# Refining a minibinder against a bacterial DNA polymerase

The binder covers a largely helical surface of a bacterial DNA polymerase, where leucine and aromatic side chains are bordered by charged ones. The binding effects and structures described here come from computation, and only experiments could confirm them.

Target sequence: MNQPIVWVHGDCLSPKNPALQEYANAPAVWVWDDALITEWQLSLKRLTFIYECLLELPVVIRRGDVAQEILAFSQEHNANLVVTAASPSPRFNDICKQIEHSVAVEVLEVEPFFEYDGYIDLKRFSRYWKVAEKYVFE

Starting binder, 63 residues: MPEIDILIELLMRAVKQNDPETAERLVRLIERQLPPGGRARLYEDDDGNIYVVFSDGRAIRLN

Structure prediction before any mutation:
Amino acid sequence: MNQPIVWVHGDCLSPKNPALQEYANAPAVWVWDDALITEWQLSLKRLTFIYECLLELPVVIRRGDVAQEILAFSQEHNANLVVTAASPSPRFNDICKQIEHSVAVEVLEVEPFFEYDGYIDLKRFSRYWKVAEKYVFE
Amino acid sequence: MPEIDILIELLMRAVKQNDPETAERLVRLIERQLPPGGRARLYEDDDGNIYVVFSDGRAIRLN
């Protein structure tokens, strides 16, 4: 039986990552992509912080191109699904599209760290239900 | 171990940037990747070469 893999990226480096929580028994991977690090000019202090976070997460570290290493990891584990947390990064959708050519991708919404003055962001809690209810019951 | 290689490369950057605080953080992270009892420390020789030295006797030049 195939199981999913979890892709952890820099926009959700937390044990509360919904992909890690919902798929706690699935293999999880972080990709150390030197080309992206150079292109985004990530500082030494930021990279050190990222590594400190990674040591507290149940992830395996790979090194290479993000999409290529995620596809290789999925093949190693015979996965038919890659699960990941949503990211506002401009490259996130492009990477997901690259992966989707070979393996399905499930993107989970992340609860934002913010305080509402009497409002609740229902978009994160009802997104799946609203979409599924519309198409399933119509 | 790609994890140790990544950390060594970051440590080289810290040394070349003259950032001793970050270098010490990275040495501690390297130690966490070693087998139990493994230790690492920085060493500078008289010529200004800086190394990370491991308790098993290995040394890697950082600059």

The binder's first helix lays I6, L7 and L10 over a patch formed by target W32, L44, L47 and Y51. Its second helix runs along target T48, E52 and L55. At the edges, binder E9, D19, R25 and R32 form salt bridges with target R63, K45, E52 and E56, respectively.

Each round makes replacements in the parent, the best design so far.

## Round 1: L26E

The binder with L26E is predicted to roughly match the parent, which stays. Leucine in the second helix rests against target T48, and glutamate keeps that contact while adding a hydrogen bond. The bond may offset the cost of bringing a charge into the interface.

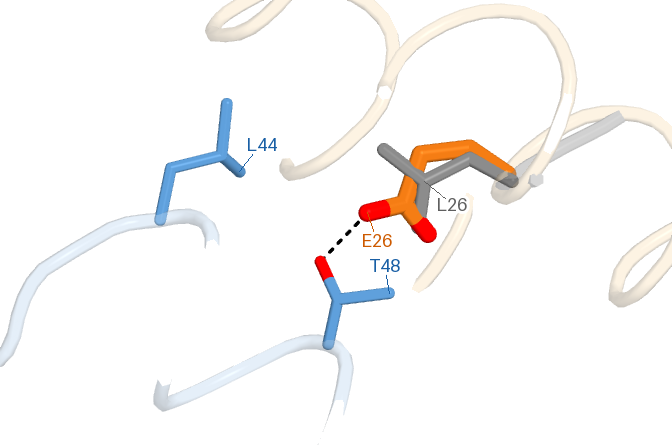
L26E near target L44 and T48, with the old side chain gray, the new one orange and target residues blue. Dashes in these pictures mark polar contacts in a single prediction; only those that persist from model to model count as bonds in the text.

## Round 2: L7P/R13E

For L7P/R13E, the model expects binding to rise sharply, and this becomes the parent. In the first helix, P7 still touches target Y51 and E13 still touches target L44. The binder shifts, however, so that its L29 and Q33 meet target L55 in place of R32.

Proline may reshape the start of the helix, and glutamate may suit a region near target K45 better than arginine. Neither can be credited separately.

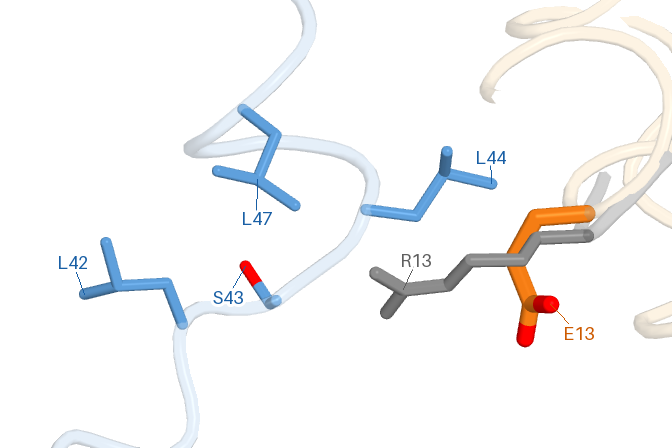
R13E beside target L42, S43, L44 and L47.

## Round 3: L29Q/R32Y

For L29Q/R32Y, predicted binding to the target is lower, so the parent stays. Q29 keeps leucine's contacts with target Y51, E52 and L55 and hydrogen-bonds to the backbone of T48. Y32 leans on target L55 but gives up the salt bridge to E56. The added contacts may not repay the loss of a charge pair and a nonpolar side chain.

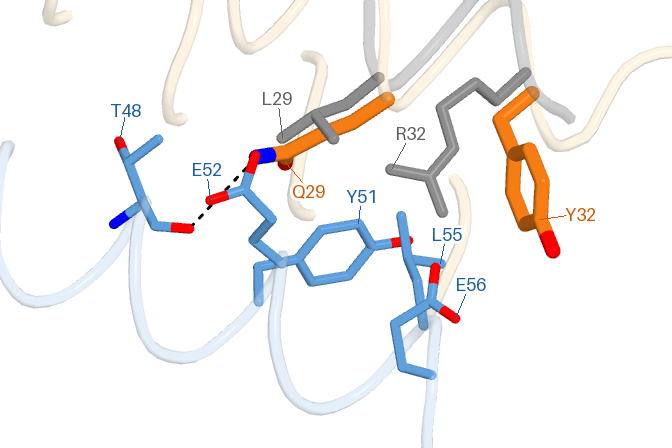
L29Q/R32Y with target T48, Y51, E52, L55 and E56.

## Round 4: A14F/Q33L

Against the target, the A14F/Q33L variant is predicted to perform far worse than the parent and is dropped. The model cannot place it with confidence. In the parent, A14 only grazes target L44, while Q33 hydrogen-bonds to target Y51 and touches L55. A ring may be too bulky at 14, and leucine cannot make that hydrogen bond.

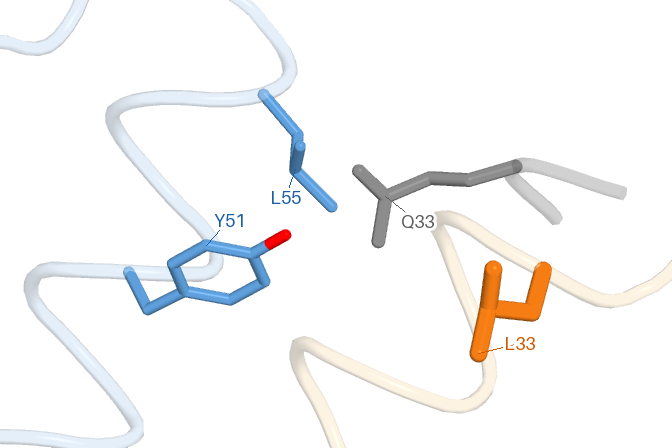
Q33L overlaid on the parent's pose, near target Y51 and L55.

## Round 5: L26F

After L26F, the binder is expected to show a large loss in affinity, and the parent stays. Phenylalanine reaches target Y51 as well as T48, but binder D19 and T22 lose their bonds to target K45, and T22 leaves T48. The ring probably props that end of the helix away from the surface, so one added contact can cost others nearby.

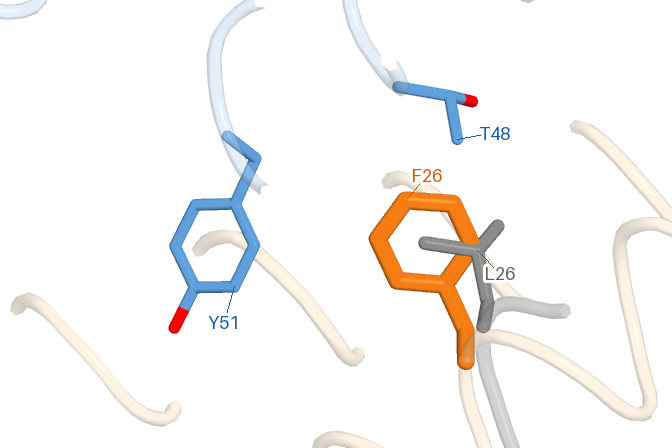
L26F against target T48 and Y51.

## Round 6: L10G/L29K

With L10G/L29K, the prediction is greatly weakened binding with no reliable pose, so the pair is discarded. Binder L10 normally sits among target W32, L44 and L47, and L29 covers target Y51, E52 and L55. Glycine removes a side chain and tends to destabilize helices, while lysine brings charge to a partly nonpolar site. Either could be responsible.

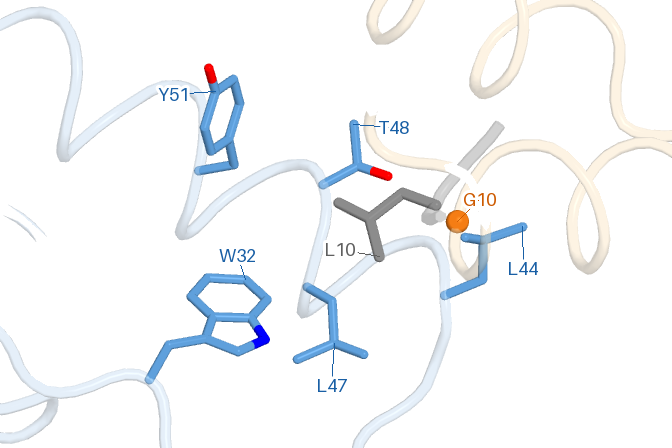
L10G overlaid on the parent's pose, with target W32, L44, L47, T48 and Y51.

## Round 7: A14V/L29M

The binder with A14V/L29M is predicted to underperform the parent badly and is set aside. No dependable pose emerges, although both replacements stay nonpolar. Branched valine may crowd alanine's place near target L44, or flexible methionine may fit target Y51 and L55 less well than leucine.

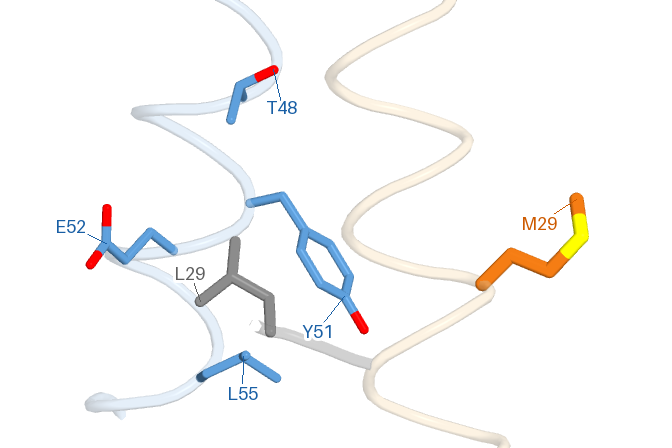
L29M overlaid on the parent's pose, with target T48, Y51, E52 and L55.

## Round 8: Q17E/Y43E

For Q17E/Y43E, the model expects binding to rise, and both replacements carry forward. E17, in the first helix, touches target L44 as glutamine did. Binder position 43, on a strand, has no lasting target contact before or after. The contacts do not explain the gain, though added negative charge may complement target K45 from a distance.

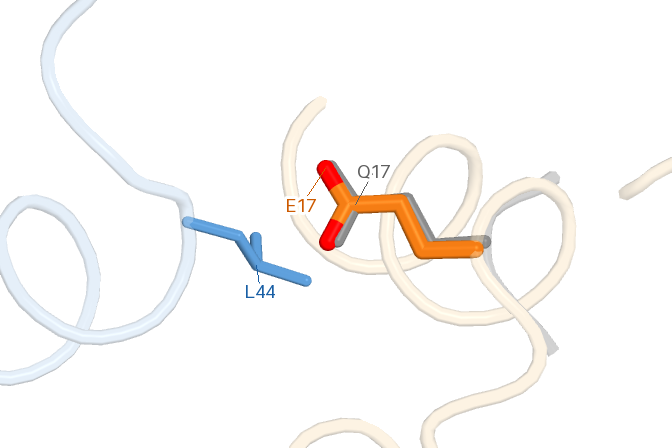
Q17E beside target L44.

## Round 9: Q33K

For Q33K, computed binding is about steady, and the parent stays. Lysine keeps the contact with target L55 but loses the hydrogen bond to Y51. Elsewhere, binder E3 gains a backbone hydrogen bond with Y51, I6 leaves target R63, and E9 escapes the like charge of target D34. These changes may balance, and glutamine's bond appears dispensable here.

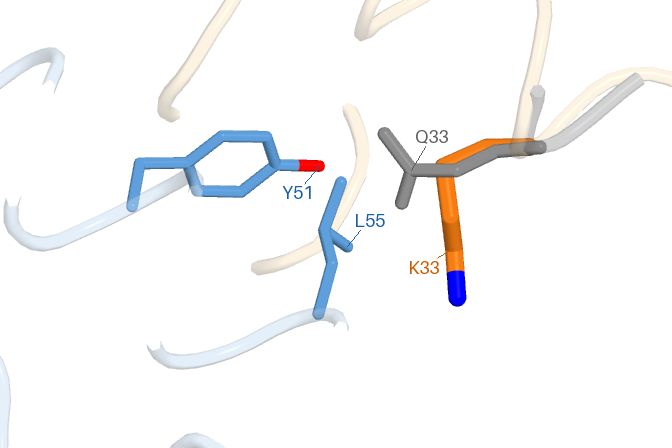
Q33K near target Y51 and L55.

## Round 10: I6V

The I6V variant is predicted to perform worse than the parent and is not kept. Valine touches the same target residues, W32, Y51 and R63, and binder E3 gains contact with target I61. Being a carbon smaller, valine probably fills the space between the aromatic rings less completely.

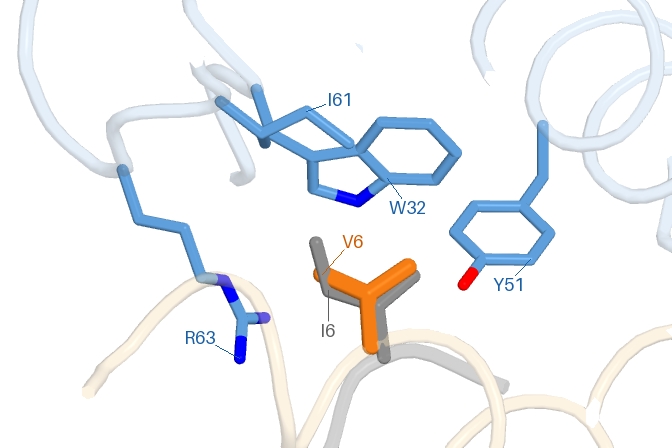
I6V among target W32, Y51, I61 and R63.

## Round 11: D5N/R25K

After D5N/R25K, the binder is expected to show about the same affinity, so the parent stays. N5 loses aspartate's marginal contact with target R63. K25 still touches target T48 and forms a salt bridge to E52 that this parent's arginine lacks, while binder E9 moves clear of target D34. These seemingly helpful changes bring no net gain.

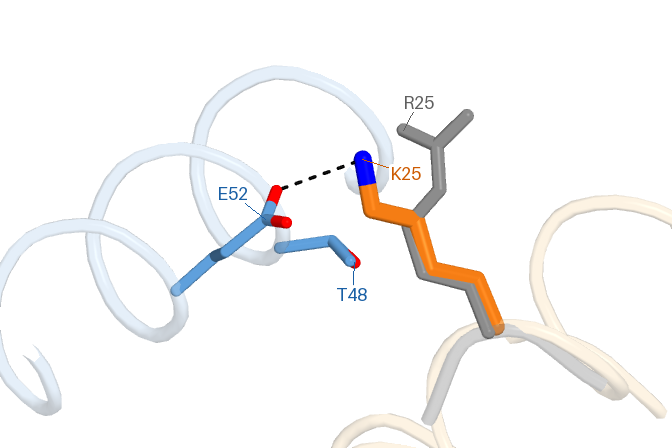
R25K with target T48 and E52.

## Round 12: E17Q/R25K

With E17Q/R25K, the prediction is weakened binding, and the parent stays. Q17 still touches target L44, and K25 again pairs with target E52. Binder E13 gains target W40 and E9 moves away from D34, but I6 loses target Y51 and L10 loses W32. Since R25K was tolerated alongside D5N, removing the charge at 17 is the likelier cause.

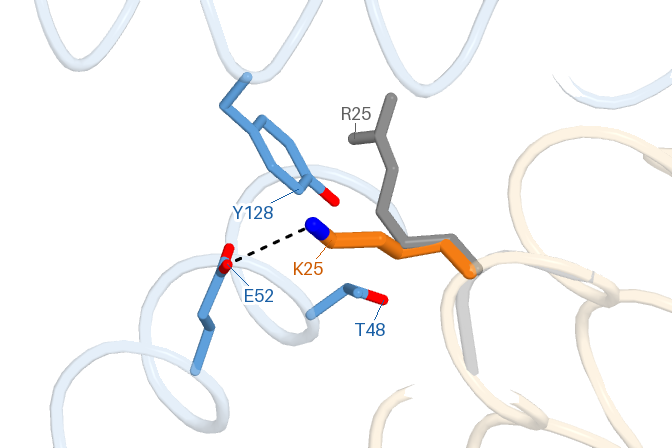
R25K with target T48, E52 and Y128, the old binder overlaid on the new pose.

## Round 13: E3D

The binder with E3D is predicted to outbind the parent and replaces it. Glutamate in the opening loop only brushes target Y51, and the shorter aspartate makes no lasting contact, so the interface offers no explanation. Aspartate often caps the start of a helix, which might help here.

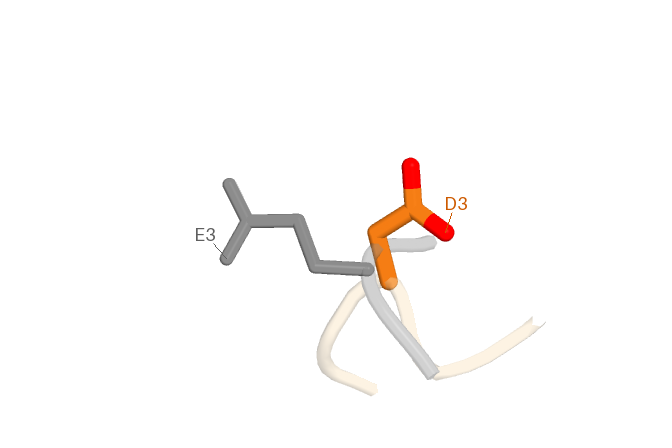
E3D, with no target residue close enough to be drawn.

## Round 14: A14E

For A14E, the model expects binding to fall steeply and finds no convincing pose, so the parent stays. Alanine hardly contacts target L44, yet replacing it alone is enough for this loss. Together with the phenylalanine and valine variants, this suggests that position 14 has little room for a larger side chain.

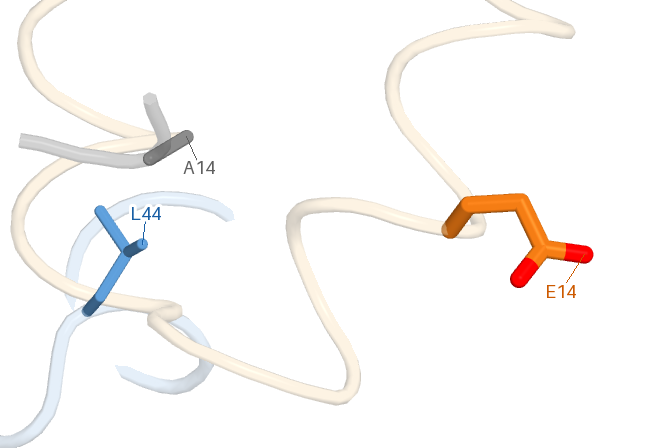
A14E overlaid on the parent's pose, near target L44.

## Round 15: L26S

For L26S, predicted binding is lower, and leucine is retained. Serine scarcely reaches target T48. Binder L10 trades target W32 for Y51, while L29 gains Y51 and R32 gains L55. With glutamate tolerated and phenylalanine costly in earlier parents, position 26 seems to need a medium-sized side chain.

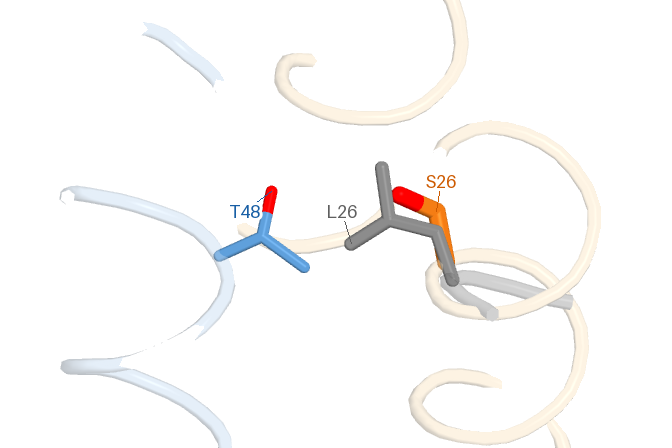
L26S beside target T48.

## Round 16: L29F

The L29F variant is predicted to perform far worse than the parent and is dropped. Leucine here rests on target E52 and L55, whereas the phenylalanine variant has no trustworthy pose. The rigid ring may not fit between the two proteins. Glutamine, lysine and methionine also appeared in losing variants, though always with a second replacement.

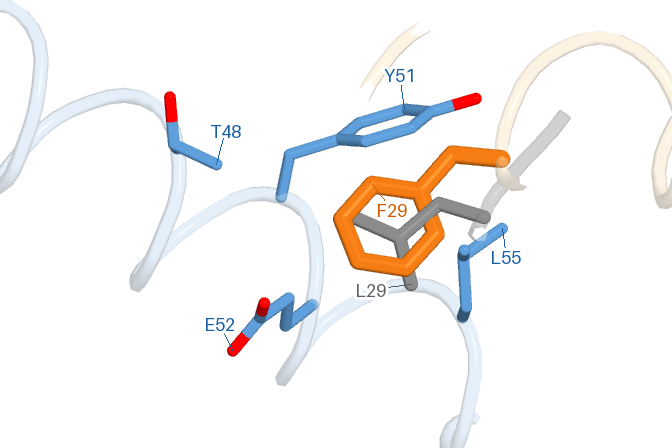
L29F with target T48, Y51, E52 and L55.

## Round 17: E13N/Q33L

After E13N/Q33L, the binder is expected to show a large loss in affinity, so the parent stays. N13 nearly loses target L44. L33 keeps target L55 but neither bonds to nor touches Y51, which binder L29 now contacts. Q33K lost the same hydrogen bond at little cost, so the likelier causes are the shorter, uncharged residue at 13 or leucine itself at 33.

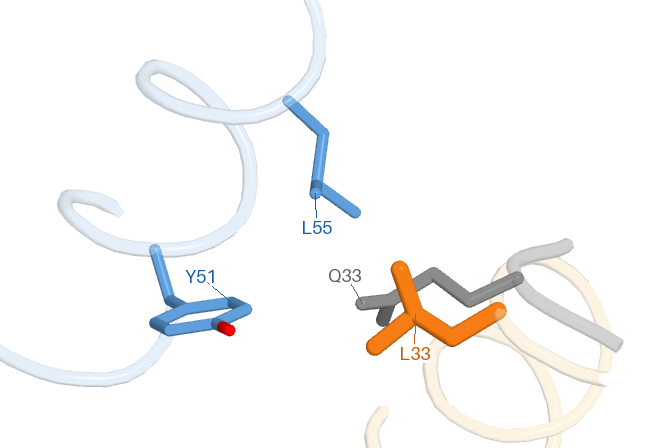
Q33L near target Y51 and L55.

## The resulting design

The best design carries E3D/L7P/R13E/Q17E/Y43E. It is predicted to bind far better than the starting binder, with a confidently modelled interface.

Final sequence: MPDIDIPIELLMEAVKENDPETAERLVRLIERQLPPGGRARLEEDDDGNIYVVFSDGRAIRLN

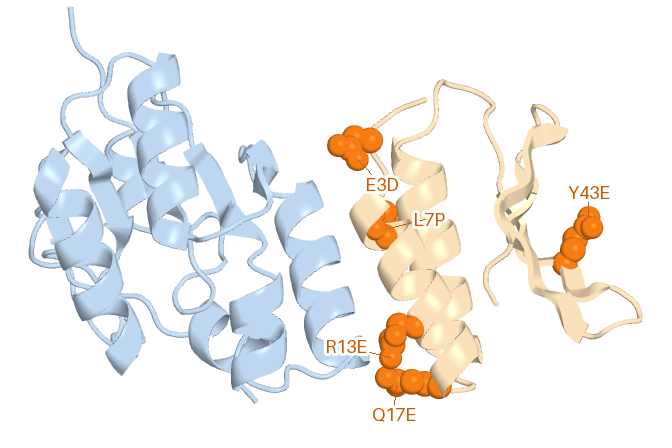
The final complex, with the target pale blue, the binder pale orange and side chains that differ from the start as orange spheres.

## What this target wants from a binder

The predictions favor a closely fitted nonpolar center: binder I6 and L10 over target W32, L44, L47 and Y51, a medium-sized residue at 26 against target T48, and L29 against target E52 and L55. Position 14 is best left as alanine.

Around that center, they favor glutamates at 13 and 17 near target L44, with P7 on target Y51, though these arrived in paired replacements. Aspartate at 3 helps without a lasting contact, and 33 accepts glutamine or lysine. The final model also retains salt bridges from binder E9, D19, R25 and R32 to target R63, K45, E52 and E56, with T22 hydrogen-bonded to K45.

The predictions argue against phenylalanine at 26 or 29, smaller side chains at 6 or 26, and anything larger than alanine at 14. On this surface, fit appears to matter more than adding contacts.